Client: How does a binder cover exposed hydrophobic side chains while also satisfying the acidic groups and bare backbone beside them? That is the problem at this site on a DUF779 domain-containing protein, and my binder is a nanobody.

The target sequence is: MTSMRQIPITPAAHAALDQLRARHGRLVLHVTGGCCDAGTPLCLAEGDIILGQRDQLQGVCDGVPLYRMSDEAEQCPVSLELDVEPGRAVGFSLDIGDGTRFVLRG

The starting nanobody is: DVQLVESGGGLVQAGGSLRLSCAASGFTISDYSTYWGRQAPGKGREWVSGIAFKTGRTAYASSVKGRFTISRDNAKNTLYLQMNNLKPEDTALYYCARADGGWLLSDDYAYWGQGTQVTVSS

Computed backbone of the complex, before any changes:
Amino acid sequence: MTSMRQIPITPAAHAALDQLRARHGRLVLHVTGGCCDAGTPLCLAEGDIILGQRDQLQGVCDGVPLYRMSDEAEQCPVSLELDVEPGRAVGFSLDIGDGTRFVLRG
Amino acid sequence: DVQLVESGGGLVQAGGSLRLSCAASGFTISDYSTYWGRQAPGKGREWVSGIAFKTGRTAYASSVKGRFTISRDNAKNTLYLQMNNLKPEDTALYYCARADGGWLLSDDYAYWGQGTQVTVSS
């Protein structure tokens, strides 16, 4: 049995996740891209996403699962941290509502 | 076979309205998140609006919020985009898409229609 990887988050990302959980319930974080990509994750309500065979669980951010969709099988040395940055959410991603959006830093 | 067929485009004066339709076949539209995108000449694709499959939550690009309304009719298996107060910068090929996950920007993971042209004259 493999323990779930804990992905570090900043205090600001922690507060943003708390706000979104309070409004939307269980969340999922999702990013696309190859190994070692620091990307722009989407934050979604659990019911907003259909996970497929190419979605690989990368770990959890404060209890929120992070999935990466990629065809790459290689595990890279990954130093990831969930943070927020100025900007609005894109696409279906939930809007935090304070002029910031999630970012995954490496 | 998954198909998405857009219709309802045309030439319209600035300030006018159009309603786009996207007829889906080969899948049930309410089982997938679906969205509208557009591509202006010489520019990249832009996500416009979408509906999440389970919750029905809608989302809009900031450039169209308050002017465009996305909806779906599950009995007709059709996605709609009501476009009001059209501007010349809305001129683009509009296409609908089915997302197979939470991603919105990768052609590799979405099914796309061929598009319907919207041209807004000043």

Consultant: Burying nonpolar surface is generally favorable, but a polar group that loses its water needs another partner. Every structure and change in binding here is computed, not measured. Numbering runs sequentially along each chain, without an antibody scheme.

In the starting model, the binder's CDR2 loop lies along target residues G47 to I50, while binder S33, W47 and L104 gather around target G91 and F92. CDR3 also reaches target T32, R54 and M69. Each mutant is built on the best design so far, the template, and compared with it.

Client: What does A52N do in CDR2?

Consultant: It is predicted to weaken binding, so the template stays. The alanine rests against target D48, and the asparagine mutant has no reliably modelled position on the target. A larger side chain may simply not fit there.

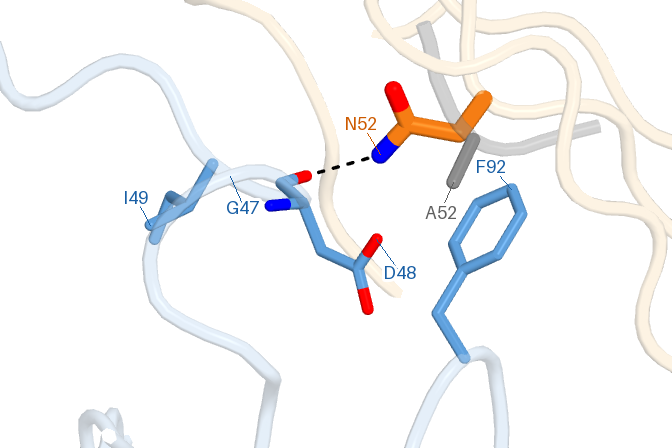
A52N is shown with target G47, D48, I49 and F92, with the old side chain gray, the new one orange and target residues blue. In every panel, a dashed line is a polar contact in that particular model; the discussion ignores those that don't recur across predictions.

Client: And W103F, in CDR3?

Consultant: Predicted affinity is essentially unchanged, and tryptophan stays. It touches target T32 and M69, whereas phenylalanine lies against target L44, D48 and F92. Binder A52 also gains contact with target F92, while binder L104 loses target G91. The smaller ring seems to trade one set of contacts for a comparable one.

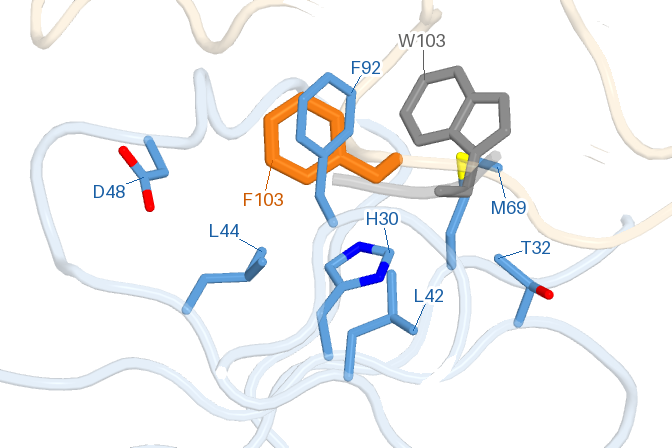
W103F is shown with target H30, T32, L42, L44, D48, M69 and F92.

Client: How does Y109D fare, further along CDR3?

Consultant: This mutation is expected to reduce affinity and is set aside. The tyrosine hydrogen-bonds to target R54 and leans on both that residue and target M69. Aspartate could in principle pair with the arginine, but no trustworthy complex emerges. Its charge may be unwelcome on a surface that also carries acidic residues.

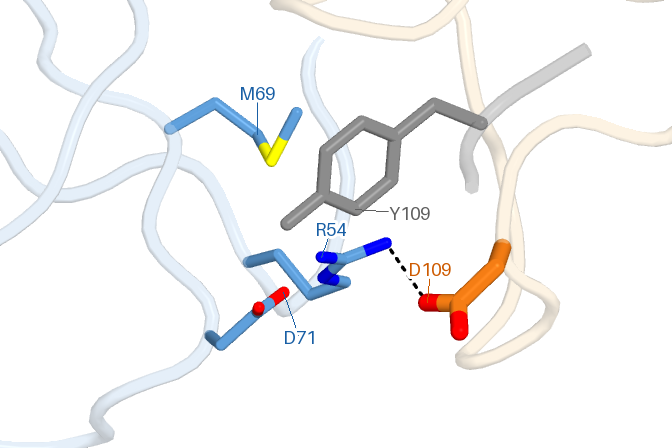
Y109D is shown with target R54, M69 and D71.

Client: What about G50Y, at the start of CDR2?

Consultant: Binding is predicted to weaken greatly, so glycine remains. It only grazes target F92, and the tyrosine mutant cannot be placed with confidence. Having no side chain, glycine may leave room that a ring would obstruct.

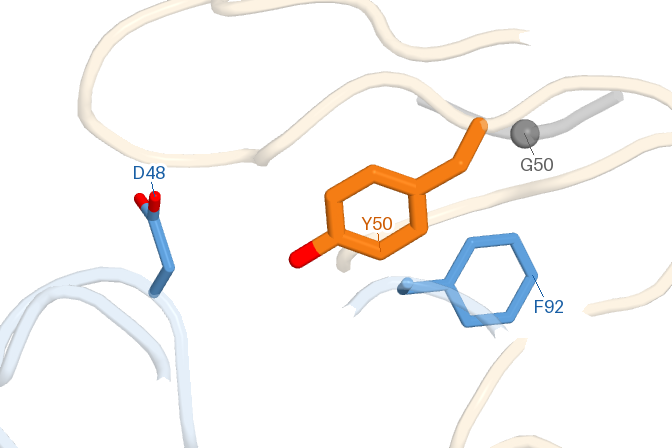
G50Y is shown with target D48 and F92.

Client: What happens with A52Y?

Consultant: It is expected to reduce affinity and is not kept. Alanine's contact with target D48 gives way to an uncertain binding arrangement. As with asparagine, crowding is a plausible cause.

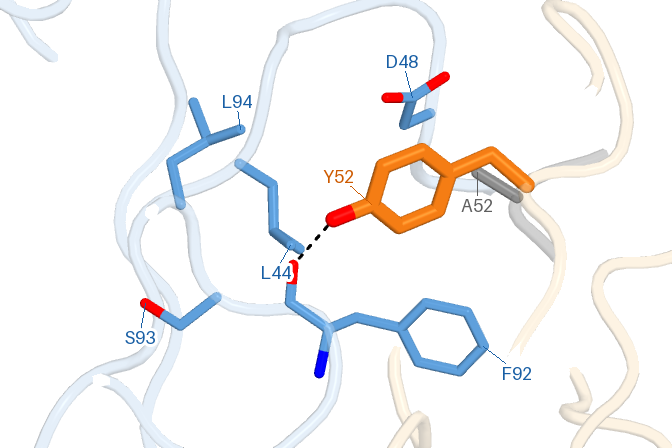
A52Y is shown with target L44, D48, F92, S93 and L94.

Client: And A52K?

Consultant: Lysine is predicted to weaken binding sharply, so alanine stays. With target D48 next to the alanine, one might imagine a salt bridge, but the mutant yields no dependable complex. An amide, a ring and a cation all fare worse here, which suggests that small size matters more than complementary charge.

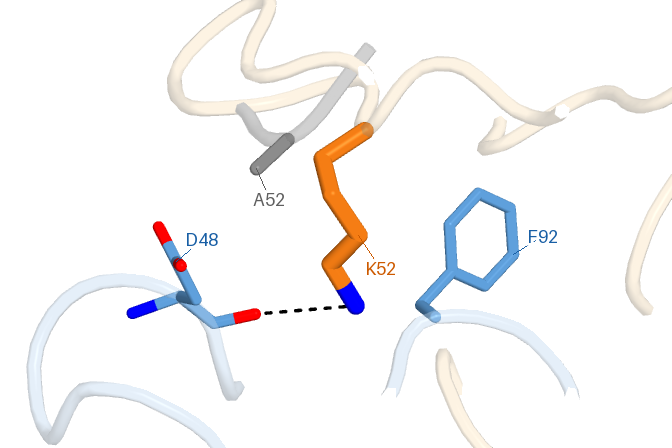
A52K is shown with target D48 and F92.

Client: What does Y109A do?

Consultant: It is expected to enhance affinity, and this mutant becomes the template. Alanine gives up tyrosine's contacts with target R54 and M69 and makes no lasting ones itself. Elsewhere, the backbone of binder G102 gains a hydrogen bond to target D55, and binder L104 loses contact with target G91. A small, neutral residue may let CDR3 settle differently without the charge that aspartate brings.

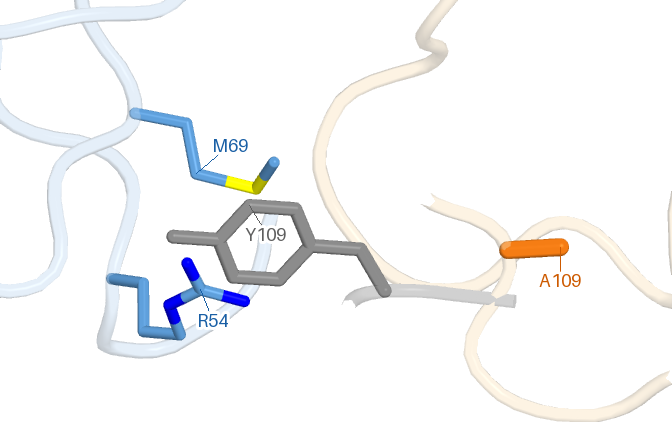
Y109A is shown with target R54 and M69.

Client: How about F53N, in CDR2?

Consultant: The mutation is predicted to weaken binding and is dropped. In this template phenylalanine lies against target I50. Asparagine does too, and binder A52 gains contact with target F92. A polar amide is probably a poorer partner for isoleucine than a hydrophobic ring, even though both reach it.

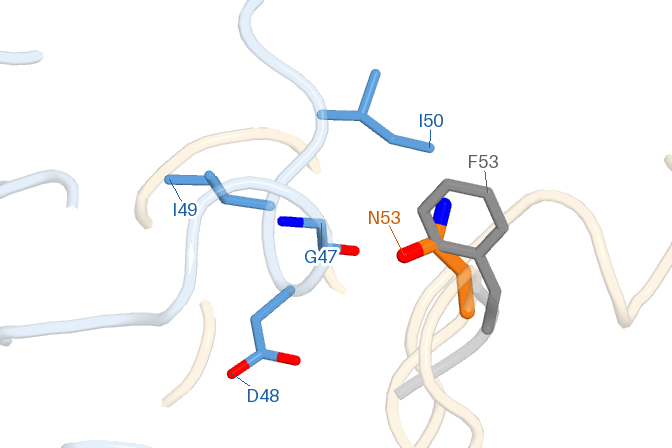
F53N is shown with target G47, D48, I49 and I50.

Client: What is the outcome for T34Y, in CDR1?

Consultant: Reduced affinity is expected, so threonine remains. It just brushes target F92, while tyrosine has no persistent target contact. Binder A52 and R57 gain contact with target F92, and binder W103 with target L44, but binder S33 loses target F92 and binder S62 loses target R88. The effect looks indirect, perhaps through displaced neighbors.

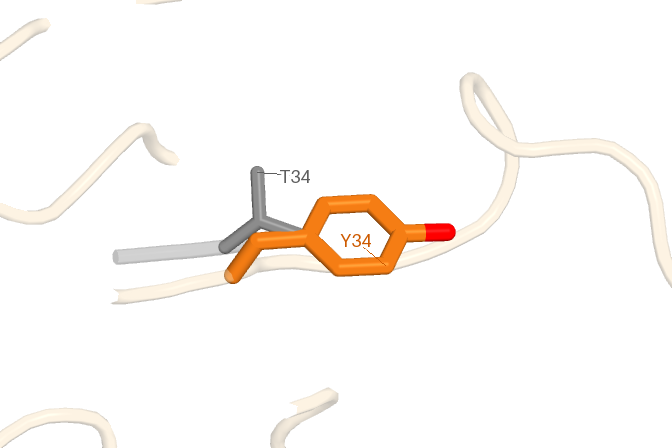
T34Y is shown with no target residue near enough to draw.

Client: What about G50E?

Consultant: Glutamate is predicted to weaken binding severely, and the template is unchanged. Glycine's faint contact with target F92 is replaced by no reliable arrangement. Both bulk and a charge beside that nonpolar ring could be costly.

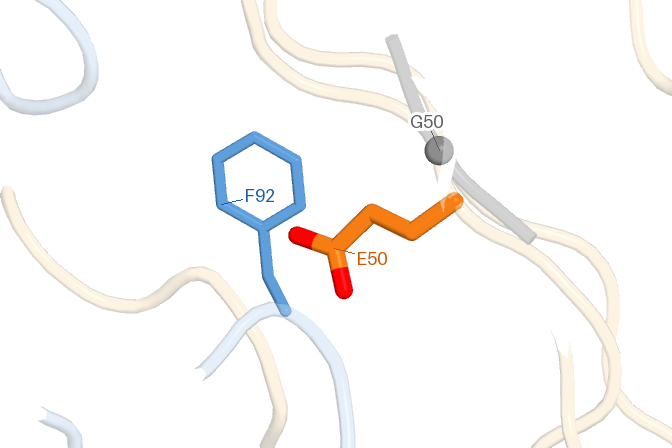
G50E is shown with target F92.

Client: And G50M?

Consultant: It too is expected to reduce affinity greatly and is left out. Flexible, hydrophobic methionine might seem suited to target F92, which glycine hardly reaches, yet this complex is also uncertain. Tyrosine, glutamate and methionine all add volume, so lack of space is the simplest inference.

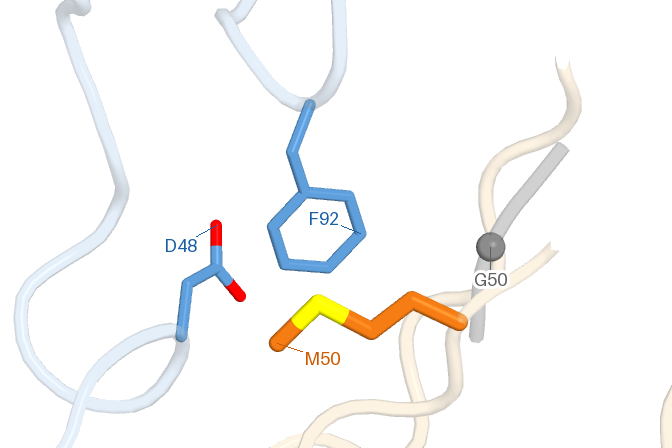
G50M is shown with target D48 and F92.

Client: How does R57Y fare, in CDR2?

Consultant: This mutation is predicted to strengthen binding, and it joins Y109A in the template. Arginine forms a salt bridge with target D48, hydrogen-bonds to the backbone of target F92 and touches target L94. Tyrosine instead lies against target H24 and L94 and hydrogen-bonds to the backbone of target D95.

Target D48 finds other partners, gaining hydrogen bonds from the backbones of binder K54 and T55 and contact with binder F53. The bond from binder G102 to target D55 is lost. The ring's packing and the loop's closer hold on the carboxylate apparently outweigh the losses.

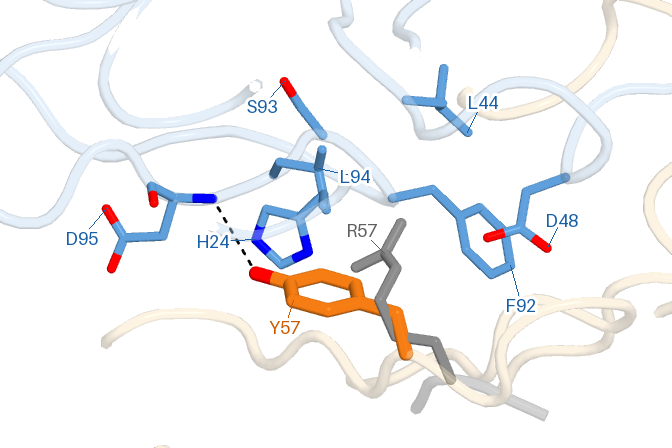
R57Y is shown with target H24, L44, D48, F92, S93, L94 and D95.

Client: What does G102S do in CDR3?

Consultant: Serine is expected to enhance affinity and is carried forward. Glycine only skims target H30, I50, D55 and M69. Serine hydrogen-bonds to target H30 and D55, sits against target H30 and I49, and makes a backbone-to-backbone hydrogen bond with target I50. A short hydroxyl side chain seems well suited to these polar groups, reaching them while taking little room.

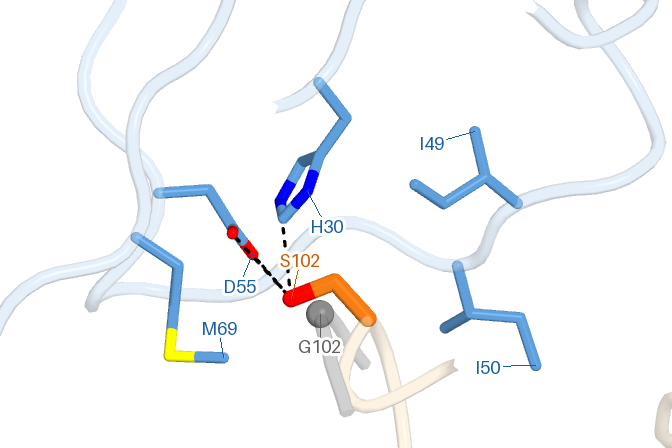
G102S is shown with target H30, I49, I50, D55 and M69.

Client: And S33V, in CDR1?

Consultant: Much weaker binding is predicted, so serine stays. It rests on target F92, and the valine mutant has no convincing placement. Although valine is more hydrophobic, its branch close to the backbone may crowd the ring or distort the loop.

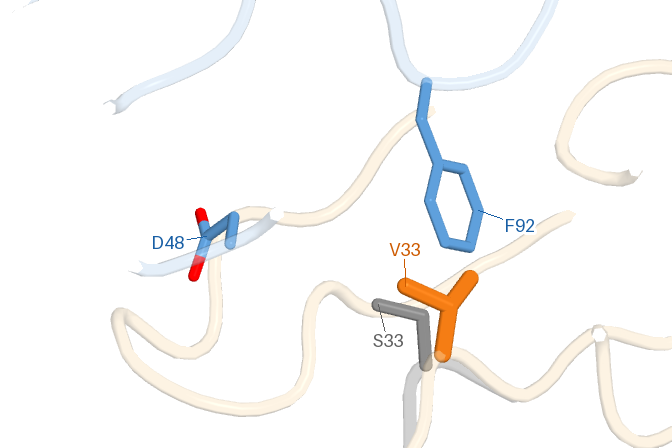
S33V is shown with target D48 and F92.

Client: What happens with K54T, in CDR2?

Consultant: It is expected to reduce affinity substantially, and lysine is retained. Lysine lies against target G47 and D48, with its backbone hydrogen-bonded to the latter. Threonine still touches target G47 and hydrogen-bonds to that residue's backbone and to target D48. However, binder Y32 loses contact with target I50, and binder S102 loses its bond to target H30. Those losses may contribute, but the local contacts do not explain so large a change.

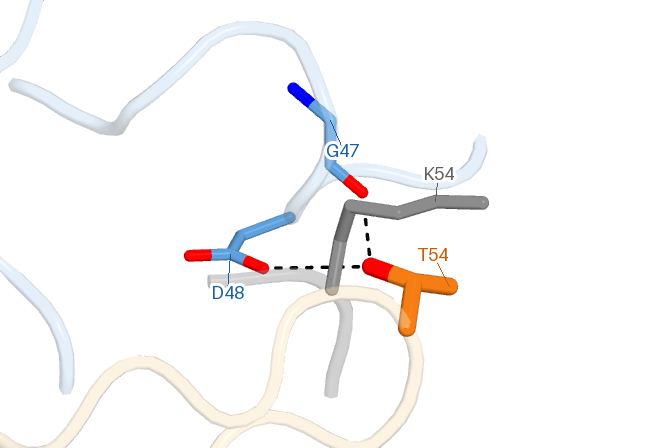
K54T is shown with target G47 and D48.

Client: How about T55V, next door?

Consultant: Valine is predicted to weaken binding greatly and is not adopted. Threonine nestles against target D48 and hydrogen-bonds to it through both backbone and side chain, while the mutant gives no secure model of the complex. Valine has nearly the same shape, with a methyl replacing the hydroxyl, so losing that hydrogen-bond donor is the likely cause.

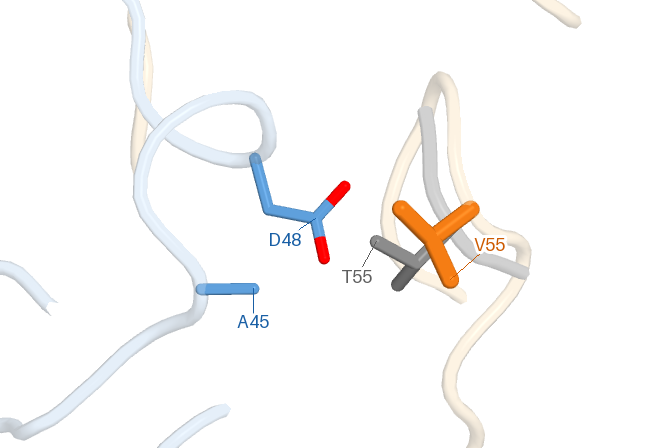
T55V is shown laid onto the template's pose, with target A45 and D48.

Client: What does F53L do?

Consultant: It is expected to leave affinity about the same, so the template keeps phenylalanine. The ring now contacts target G47, D48 and I50, and leucine retains the latter two. Binder S33 gains a hydrogen bond to the backbone of target D48, while binder K54 stops packing against that residue. Taken with F53N, this suggests that hydrophobic character matters more here than aromaticity.

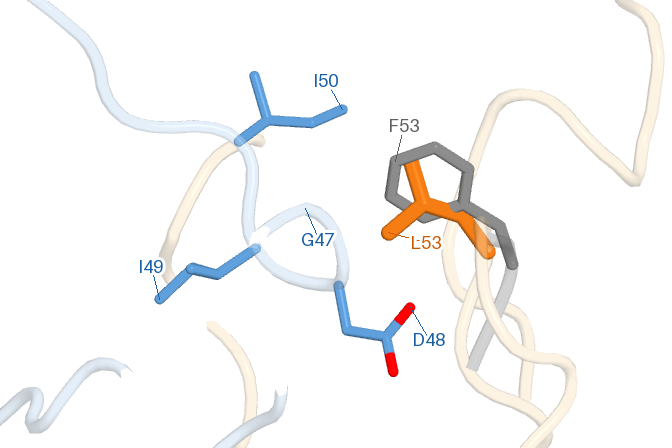
F53L is shown with target G47, D48, I49 and I50.

Client: Which design ranks highest overall?

Consultant: The Y109A+R57Y+G102S mutant, which is predicted to bind far more strongly than the starting nanobody and has a confidently modelled interface.

Its sequence is: DVQLVESGGGLVQAGGSLRLSCAASGFTISDYSTYWGRQAPGKGREWVSGIAFKTGYTAYASSVKGRFTISRDNAKNTLYLQMNNLKPEDTALYYCARADGSWLLSDDAAYWGQGTQVTVSS

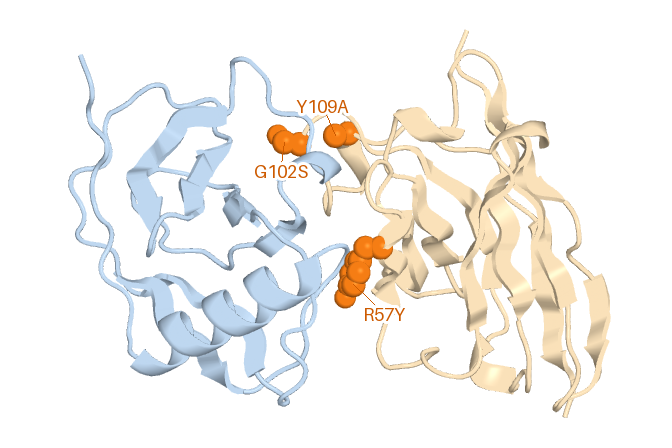
The whole complex is shown with the target pale blue, the binder pale orange and the side chains of Y109A+R57Y+G102S as orange spheres.

Client: What does this target want from a binder?

Consultant: The predictions favor surrounding target D48 with neutral hydrogen-bond donors: the backbones of binder K54 and T55, and the hydroxyl of T55. Nearby, they favor a hydrophobic residue, phenylalanine or leucine, at binder position 53 against target I50, and tyrosine at 57 against target H24 and L94.

Target F92 is enclosed by binder S33, Y35, W47 and L104, although of these only S33 is probed by a mutation. In CDR3, the models prefer serine at 102 for target H30 and D55, accept tryptophan or phenylalanine at 103, and rank alanine above tyrosine or aspartate at 109.

On the binder, they argue against enlarging G50, A52 or T34, putting valine at 33 or threonine at 54, making 53 polar, and removing the hydroxyl at 55. At this site, predicted affinity seems to depend more on close fit and well-placed hydrogen bonds than on pairing opposite charges.